# Side-chain changes in a nanobody designed against a CENP-V/GFA domain protein

## The starting design and how it sits

The starting design is a 121-residue nanobody (VHH) directed at a CENP-V/GFA domain-containing protein from Alphaproteobacteria, of which the sequence below may be one domain.

Target: MTTVGNCLCGSIEVTCDSEPSEIIACHCTSCQAATGGVATYNIVMPETSCRVSKGTPKKFVENADSGESLERFFCGDCGSPIYSATPTFAGHLIIKAGLFLGLKNLKIVTNIFTKSAPEWAPRQKGIPESEGMPG

Starting nanobody: QVQLVESGGGLVQAGGSLRLSCAASGFTISKATVWWYRQAPGKEREWVAAILTSVGLTWYADSVKGRFTISRDNAKNTVYLQMNSLKPEDTAVYYCNVFRIDDSGEVYNYWGQGTQVTVSA

The two are predicted to dock like this:
């Protein structure tokens, strides 16, 4: 089943060969700054299953104190975040769930970096959480 | 019937290793978040490792990073916890937990019975 996601202006398109269903919500301060919101909502897919099928996102490289990098890709025309990539989980794309309008079965299955989560924003009850940094 | 069974616990000297298994029956573990928790006597239960079984993404508590590795074998419907460089502080009952939401939005939160790990000085 092919699933297609688009940025706000339509310049960037992401195509996945299967229907995504699981969201990891990351509440770190970088994710808050990158979106202007409470978190990023991420669908992790093998890069063999998902690709940018239209347009070319711009890249911002974020370096962690550990020496690890995170590459954040976004639409240069409208600003929509598209996906992230990191050497820690090579071979996978961390795609932003909001690109997939109309998918009804997307579910948050975990919240990470909840130590940094803004107190003004509620989260779904009963979802497992981890407070600290991923390994 | 739905069941989670932990195994692989035991007594080991400090610096040793153990491999825990969490085998699921009655449901598929391949699309779930699986957590290992531990609880020492008189302490609150704490999480130690987790895996998103659909893609194999893992994360760890700071106290076990670099020593513990969580992995999955979706064909065997099983998640593992490899525990290396064990310390007396790792002594606890270890539980696996499976968190799953199905297509209809129903939440399933399954716990195993636990397996004892004892690390002698």
């Amino acid at each position: 089943m092919t699933t297609v996601g688009n940025c706000l202006c339509g310049s960037i398109e992401v195509t996945c060969d299967s229907e995504p269903s699981e969201i990891i919500a990351c509440h770190c301060t970088s994710c808050q700054a990158a979106t202007g919101g409470v978190a990023t909502y991420n669908i992790v897919m093998p890069e063999t299953s998902c690709r940018v099928s239209k347009g070319t996102p711009k890249k911002f490289v974020e370096n962690a104190d550990s020496g690890e990098s995170l590459e954040r890709f976004f639409c240069g025309d409208c600003g929509s975040p598209i996906y992230s990539a990191t050497p820690t989980f090579a071979g996978h794309l961390i795609i932003k769930a909001g690109l997939f309008l109309g998918l009804k079965n997307l579910k948050i299955v975990t919240n990470i970096f909840t130590k940094s989560a803004p107190e003004w924003a509620p989260r779904q009850k009963g979802i497992p959480e981890s407070e600290g940094m991923p390994g | 019937q739905v069941q989670l069974v932990e195994s692989g616990g035991g007594l080991v000297q400090a610096g040793g290793s153990l491999r825990l298994s969490c085998a699921a029956s009655g449901f598929t573990i391949s699309k779930a978040t699986v957590w290992w928790y531990r609880q020492a006597p008189g302490k609150e239960r704490e999480w130690v490792a987790a895996i998103l079984t659909s893609v194999g993404l893992t994360w760890y508590a700071d106290s076990v990073k670099g020593r513990f590795t969580i992995s999955r074998d979706n064909a065997k419907n099983t998640v593992y916890l490899q525990m290396n460089s064990l310390k007396p502080e790792d002594t606890a009952v270890y539980y696996c937990n499976v968190f799953r939401i199905d297509d209809s939005g129903e939440v399933y939160n399954y716990w195993g019975q636990g397996t004892q790990v004892t690390v002698s000085a």

Residues are numbered sequentially along each chain, not by an antibody scheme. All structures and effects on binding are a computational model's estimates, presumably reasonable but never measured.

In CDR1, K31 hydrogen-bonds to target S21 and rests against E22, while W35 lies over target P128, E129 and S130. Framework W47 also meets target S130. In CDR2, L52, V55 and L57 contact target I24, V44 and F89 respectively, and S54 hydrogen-bonds to target E22. W59 covers target T110 and I112 and hydrogen-bonds to S130. In CDR3, F99 sits against target V109, I127 and P128, and I101 against target K107.

Each variant is made from, and compared with, the reference, meaning the best design up to that point.

## Hydrophobic contacts of CDR3 and CDR2

With F99->W, the predicted affinity of the binder for the target falls. The phenylalanine fits against three nonpolar target residues, V109, I127 and P128, whereas the tryptophan variant cannot be placed on the target reliably. The larger indole may not fit this patch, though there are no contacts to confirm it. F99 stays.

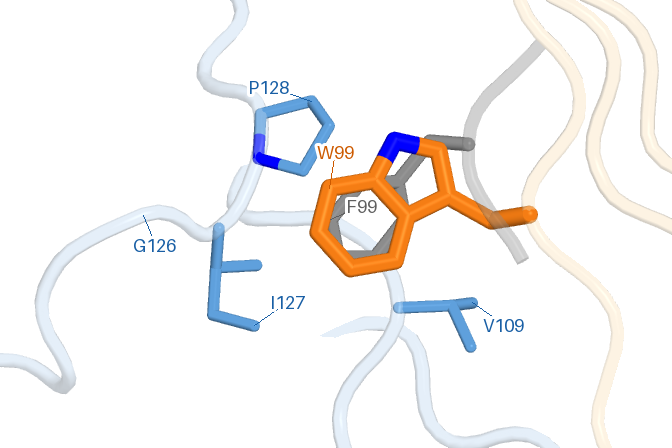
F99->W beside target V109, G126, I127 and P128, with the old side chain in gray, the new one in orange and the target's residues in blue. The close-ups each come from a single predicted structure, whose polar contacts are dashed; the text goes by what most predictions agree on, which may be fewer bonds.

The binder carrying L57->V is predicted to outperform the reference. Leucine contacts only target F89, but the shorter valine meets V44, F89 and H92. Nearby, binder V55 trades its contact with target V44 for a backbone hydrogen bond to H92. A compact side chain probably lets CDR2 settle closer to this largely nonpolar surface. The variant becomes the reference.

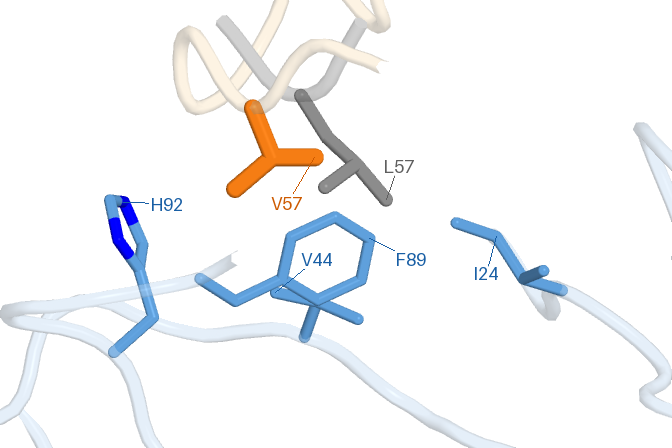
L57->V with target I24, V44, F89 and H92.

## CDR1 and the target's 125–130 loop

For T28->S + V107->Q, computed binding to the target is higher. Binder position 28, in CDR1, has no lasting target contact with either side chain. In CDR3, V107 has none either, but glutamine hydrogen-bonds to the backbone of target K125 and lies against G126. Binder D103 also gains a backbone hydrogen bond to target K107, while V57 loses touch with target V44.

A long amide side chain suits exposed loop backbone, so the glutamine is a plausible source of the gain, although neither change is tested alone. Both are carried forward.

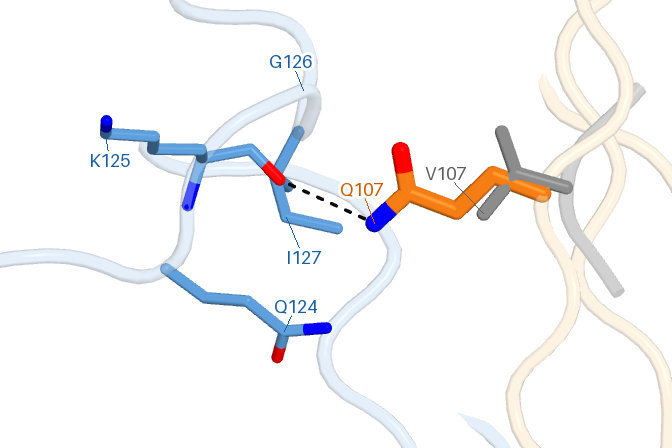
V107->Q with target Q124, K125, G126 and I127.

Swapping in K31->Y is expected to leave a much weaker binder. The lysine hydrogen-bonds to target S21 and lies along E22, where its positive charge complements the acid. Tyrosine only grazes E22, and the bond from binder D103 to target K107 also disappears. A rigid, neutral ring seems a poor substitute at this polar edge, and K31 is retained.

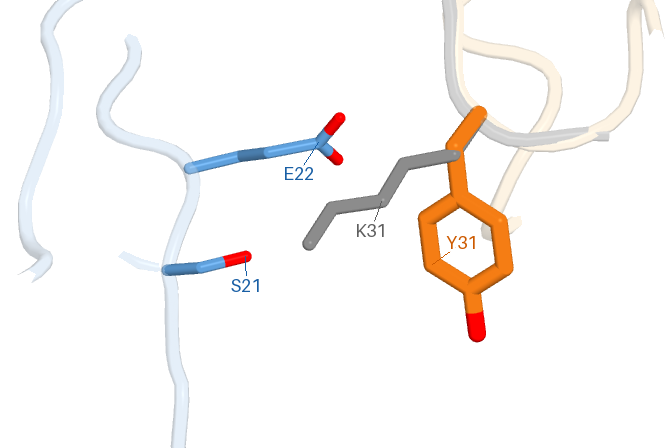
K31->Y with target S21 and E22.

Owing to W35->T, the modelled complex strengthens. In the reference, the tryptophan contacts target T110, P128, E129 and S130. Threonine makes no persistent contact, but binder T33 now rests against target P128. The lost contacts do not explain a gain; possibly the bulky ring holds the target loop away from a closer fit. This variant is the new reference.

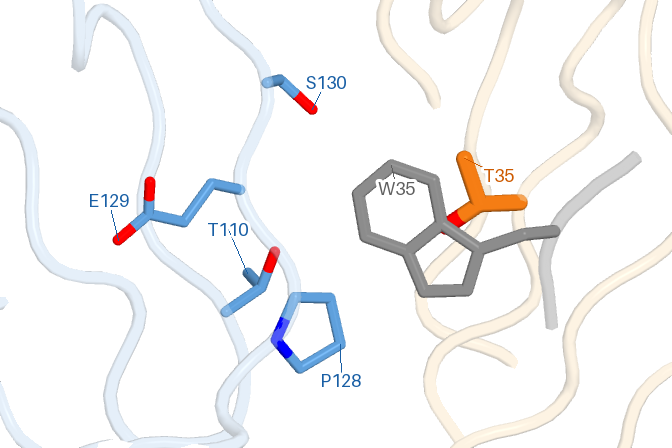
W35->T with target T110, P128, E129 and S130.

## The surface around target V109, I24 and E22

In variant F99->G + G105->Y, predicted affinity is greatly decreased relative to the reference. The pair removes the ring that covers target V109, I127 and P128, and puts a large one where glycine only brushes target K107. No dependable binding arrangement emerges. Loss of the hydrophobic contact is a likely cause, but the two changes cannot be separated, and neither is kept.

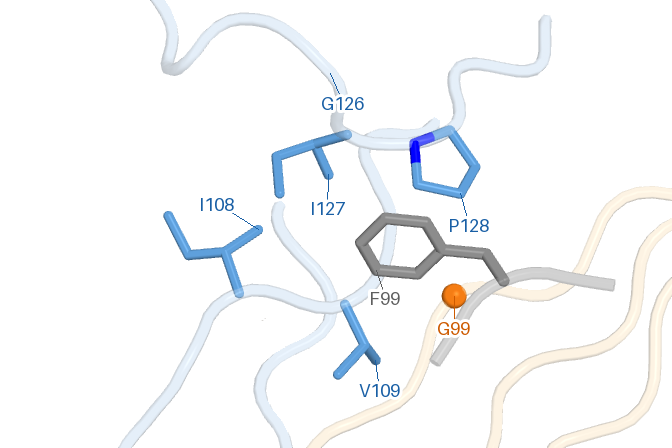
F99->G with target I108, V109, G126, I127 and P128.

With L52->I, the binder's computed affinity falls. Leucine sits firmly against target I24, whereas isoleucine makes only glancing contact with E22, I24, V109 and T110. The backbone bond from binder V55 to target H92 is also lost. Since the two side chains are isomers, shape probably matters here, with branching next to the backbone spoiling the fit of CDR2. L52 stays.

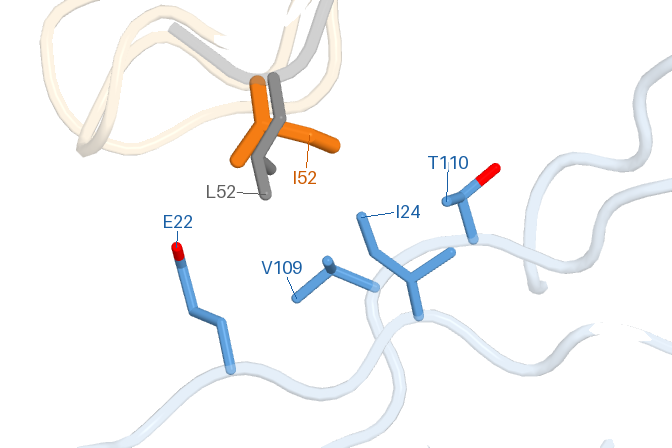
L52->I with target E22, I24, V109 and T110.

The binder carrying L52->W + D102->F is predicted to underperform the reference by a wide margin. The leucine against target I24 and a CDR3 aspartate that skims target K107 both become large aromatics, and the model finds no convincing placement. Crowding at position 52 would agree with the sensitivity to shape seen with isoleucine, but the phenylalanine may contribute too. Both changes are dropped.

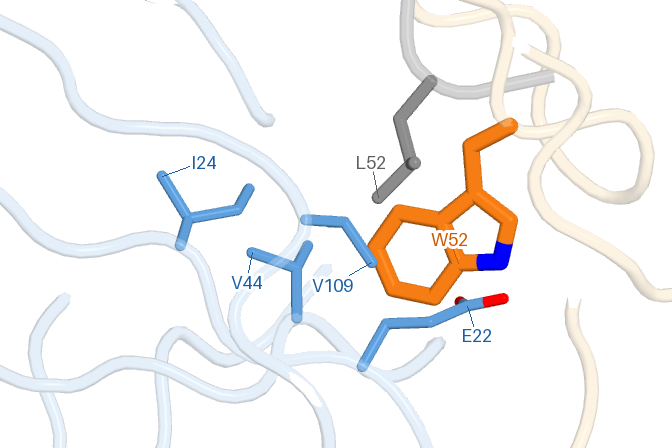
L52->W with target E22, I24, V44 and V109.

For A32->I, modelled binding is much lower. Both side chains make only marginal contact with target E22, yet the binder now sits differently on the target. The local contact does not account for this; the extra bulk may reshape CDR1. The reference keeps A32.

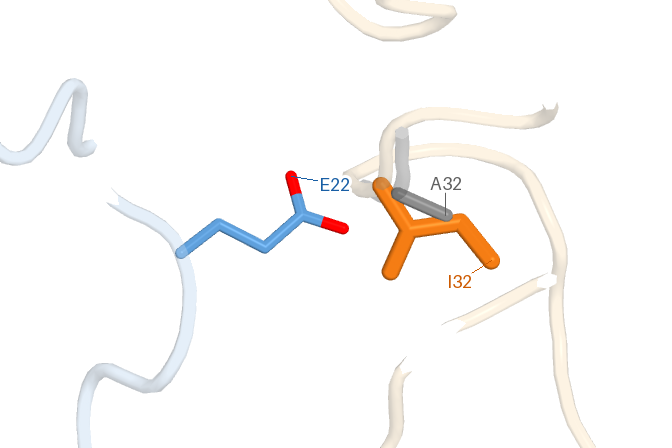
A32->I near target E22, with the old binder laid onto the new pose.

## The region around target K107

Swapping in I101->W gives a binder predicted to be much weaker. Isoleucine contacts only target K107, while tryptophan also reaches E22 and V109. Binder L52 gains contact with target V109, and W59 with I24. However, binder K31 loses both its bond to target S21 and its contact with E22, and V57 leaves target H92. The indole appears to displace the lysine, a cost the new packing does not repay. I101 is retained.

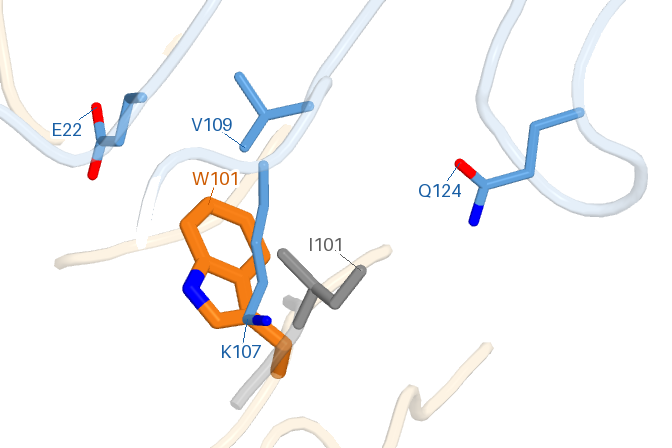
I101->W with target E22, K107, V109 and Q124.

Owing to V55->Q + I101->S, the complex is expected to weaken. Binder position 55 keeps its hydrogen bond to target H92, which is made by the backbone. Serine at 101 hardly reaches target K107, and a new bond from binder N109 to the backbone of target G126 does not compensate. Lost packing along the lysine's aliphatic stem may be responsible, though the glutamine cannot be excluded. Neither change is adopted.

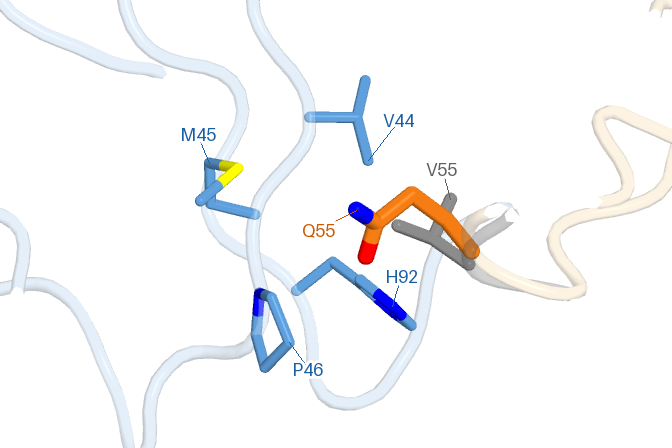
V55->Q with target V44, M45, P46 and H92.

In variant G105->L, computed affinity roughly matches the reference. Leucine lies against target K107, which glycine only brushes. Binder D103 exchanges its backbone bond to that lysine for a salt bridge, while binder K31 comes close to the same positive charge. These gains and costs may cancel, and the reference keeps G105.

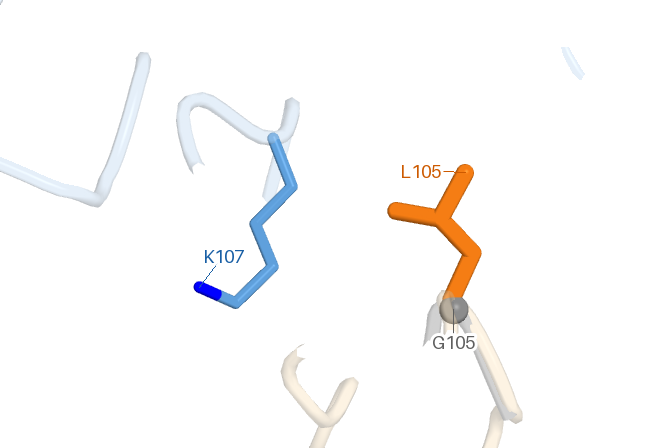
G105->L with target K107.

## CDR3 against the target's loops

With F99->D + N109->G, predicted affinity falls sharply. Aspartate puts a charge where phenylalanine covers target V109, I127 and P128, and glycine replaces a binder asparagine that only skims target G126. The variant has no reliable pose. A carboxylate is chemically ill suited to the nonpolar patch, although the glycine may also unsettle CDR3. The reference is unchanged.

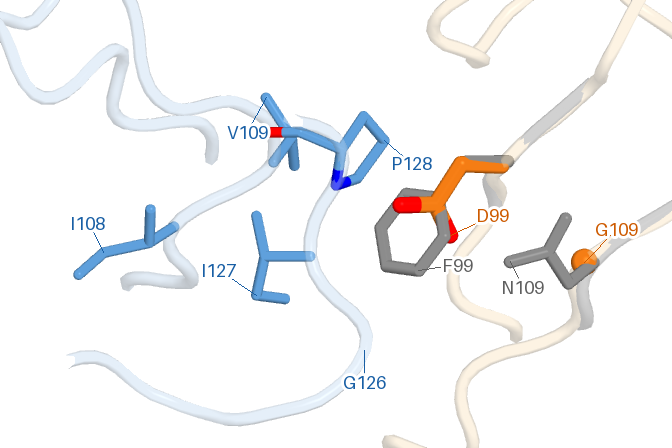
F99->D + N109->G with target I108, V109, G126, I127 and P128, the variant laid onto the earlier design's pose.

The binder carrying F99->Y underperforms the reference in the prediction. Tyrosine keeps all three phenylalanine contacts and adds target G126. Binder Y37 gains a hydrogen bond to the backbone of target E129, and W47 and W59 gain contacts with target G132 and I24 respectively.

However, binder Q107 loses its hold on target K125 and G126, and D103 loses its backbone bond to target K107. The added hydroxyl seems to shift CDR3 against the target loop at the expense of these bonds. F99 stays.

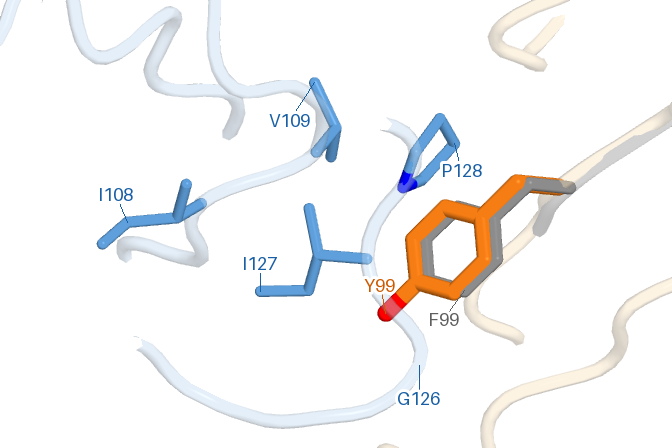
F99->Y with target I108, V109, G126, I127 and P128.

For F99->I + I101->V, computed binding is far lower. Isoleucine at 99 keeps target V109 and P128 but misses I127, while valine at 101 still meets target K107. In CDR1, K31 loses contact with target E22, and T33 loses both P128 and a hydrogen bond to the backbone of target V109.

New contacts from binder V55 to target P46 and from W59 to I24, and a backbone bond from D103 to target N105, do not make up for this. The two smaller side chains may together alter how the binder seats, and neither is kept.

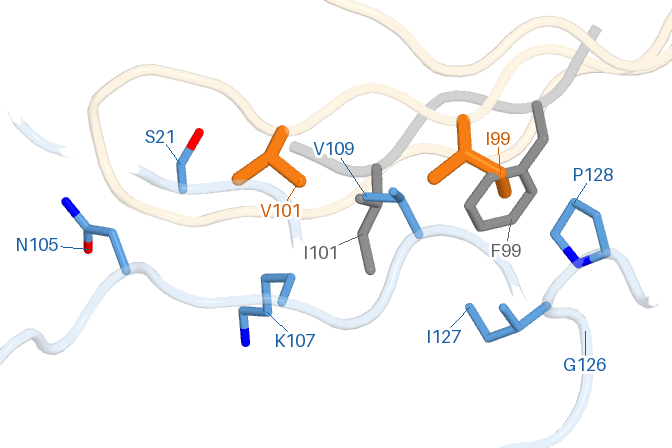
F99->I + I101->V with target S21, N105, K107, V109, G126, I127 and P128.

Swapping in D103->S is predicted to leave an about equally good binder. Both residues hydrogen-bond to target K107 through their backbone, which probably explains why the carboxylate is dispensable. The reference keeps D103.

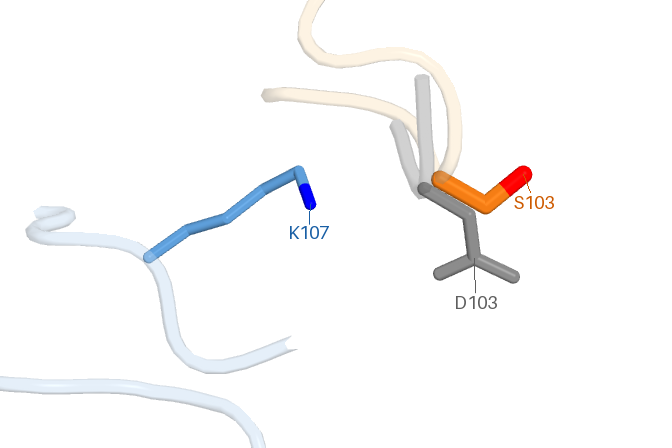
D103->S with target K107.

## The resulting interface

The best design carries T28->S + W35->T + L57->V + V107->Q. It is predicted to bind far better than the starting design, and its interface is modelled with confidence.

Final nanobody: QVQLVESGGGLVQAGGSLRLSCAASGFSISKATVTWYRQAPGKEREWVAAILTSVGVTWYADSVKGRFTISRDNAKNTVYLQMNSLKPEDTAVYYCNVFRIDDSGEQYNYWGQGTQVTVSA

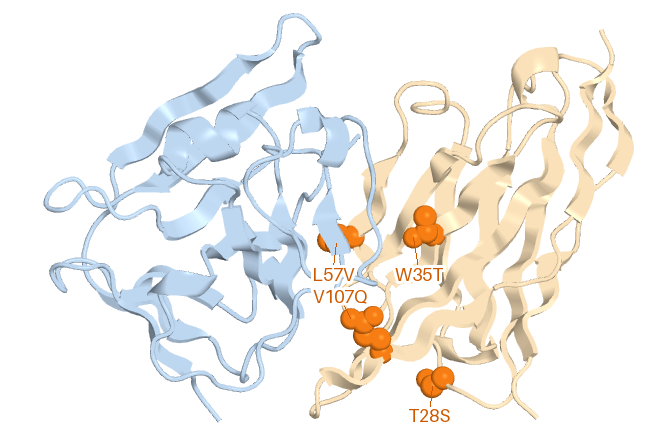
The whole final complex, with the target in pale blue, the binder in pale orange and the side chains that differ from the start as orange spheres.

The predictions favor closely fitted hydrophobic side chains on this target. These are phenylalanine at binder position 99 against target V109, I127 and P128, leucine at 52 against I24, valine at 57 against V44, F89 and H92, and isoleucine at 101 along K107. Binder W59, which is never varied, covers target F89, T110, I112 and P134 and hydrogen-bonds to S130.

Around these, the favored design has lysine at 31 for target S21 and E22, and glutamine at 107 for the backbone of target K125. Threonine is preferred to tryptophan at 35, with binder T33 meeting target V109 and P128. Binder S54 bonds to target E22, and the backbones of positions 55 and 103 bond to target H92 and K107. Serine at 103 and leucine at 105 are tolerated without predicted gain.

The predictions disfavor every tested replacement of F99, even tyrosine, along with isoleucine at 32 or 52, tyrosine at 31 and tryptophan at 101. Added contacts tend not to help when they cost the hydrogen bonds around the hydrophobic center.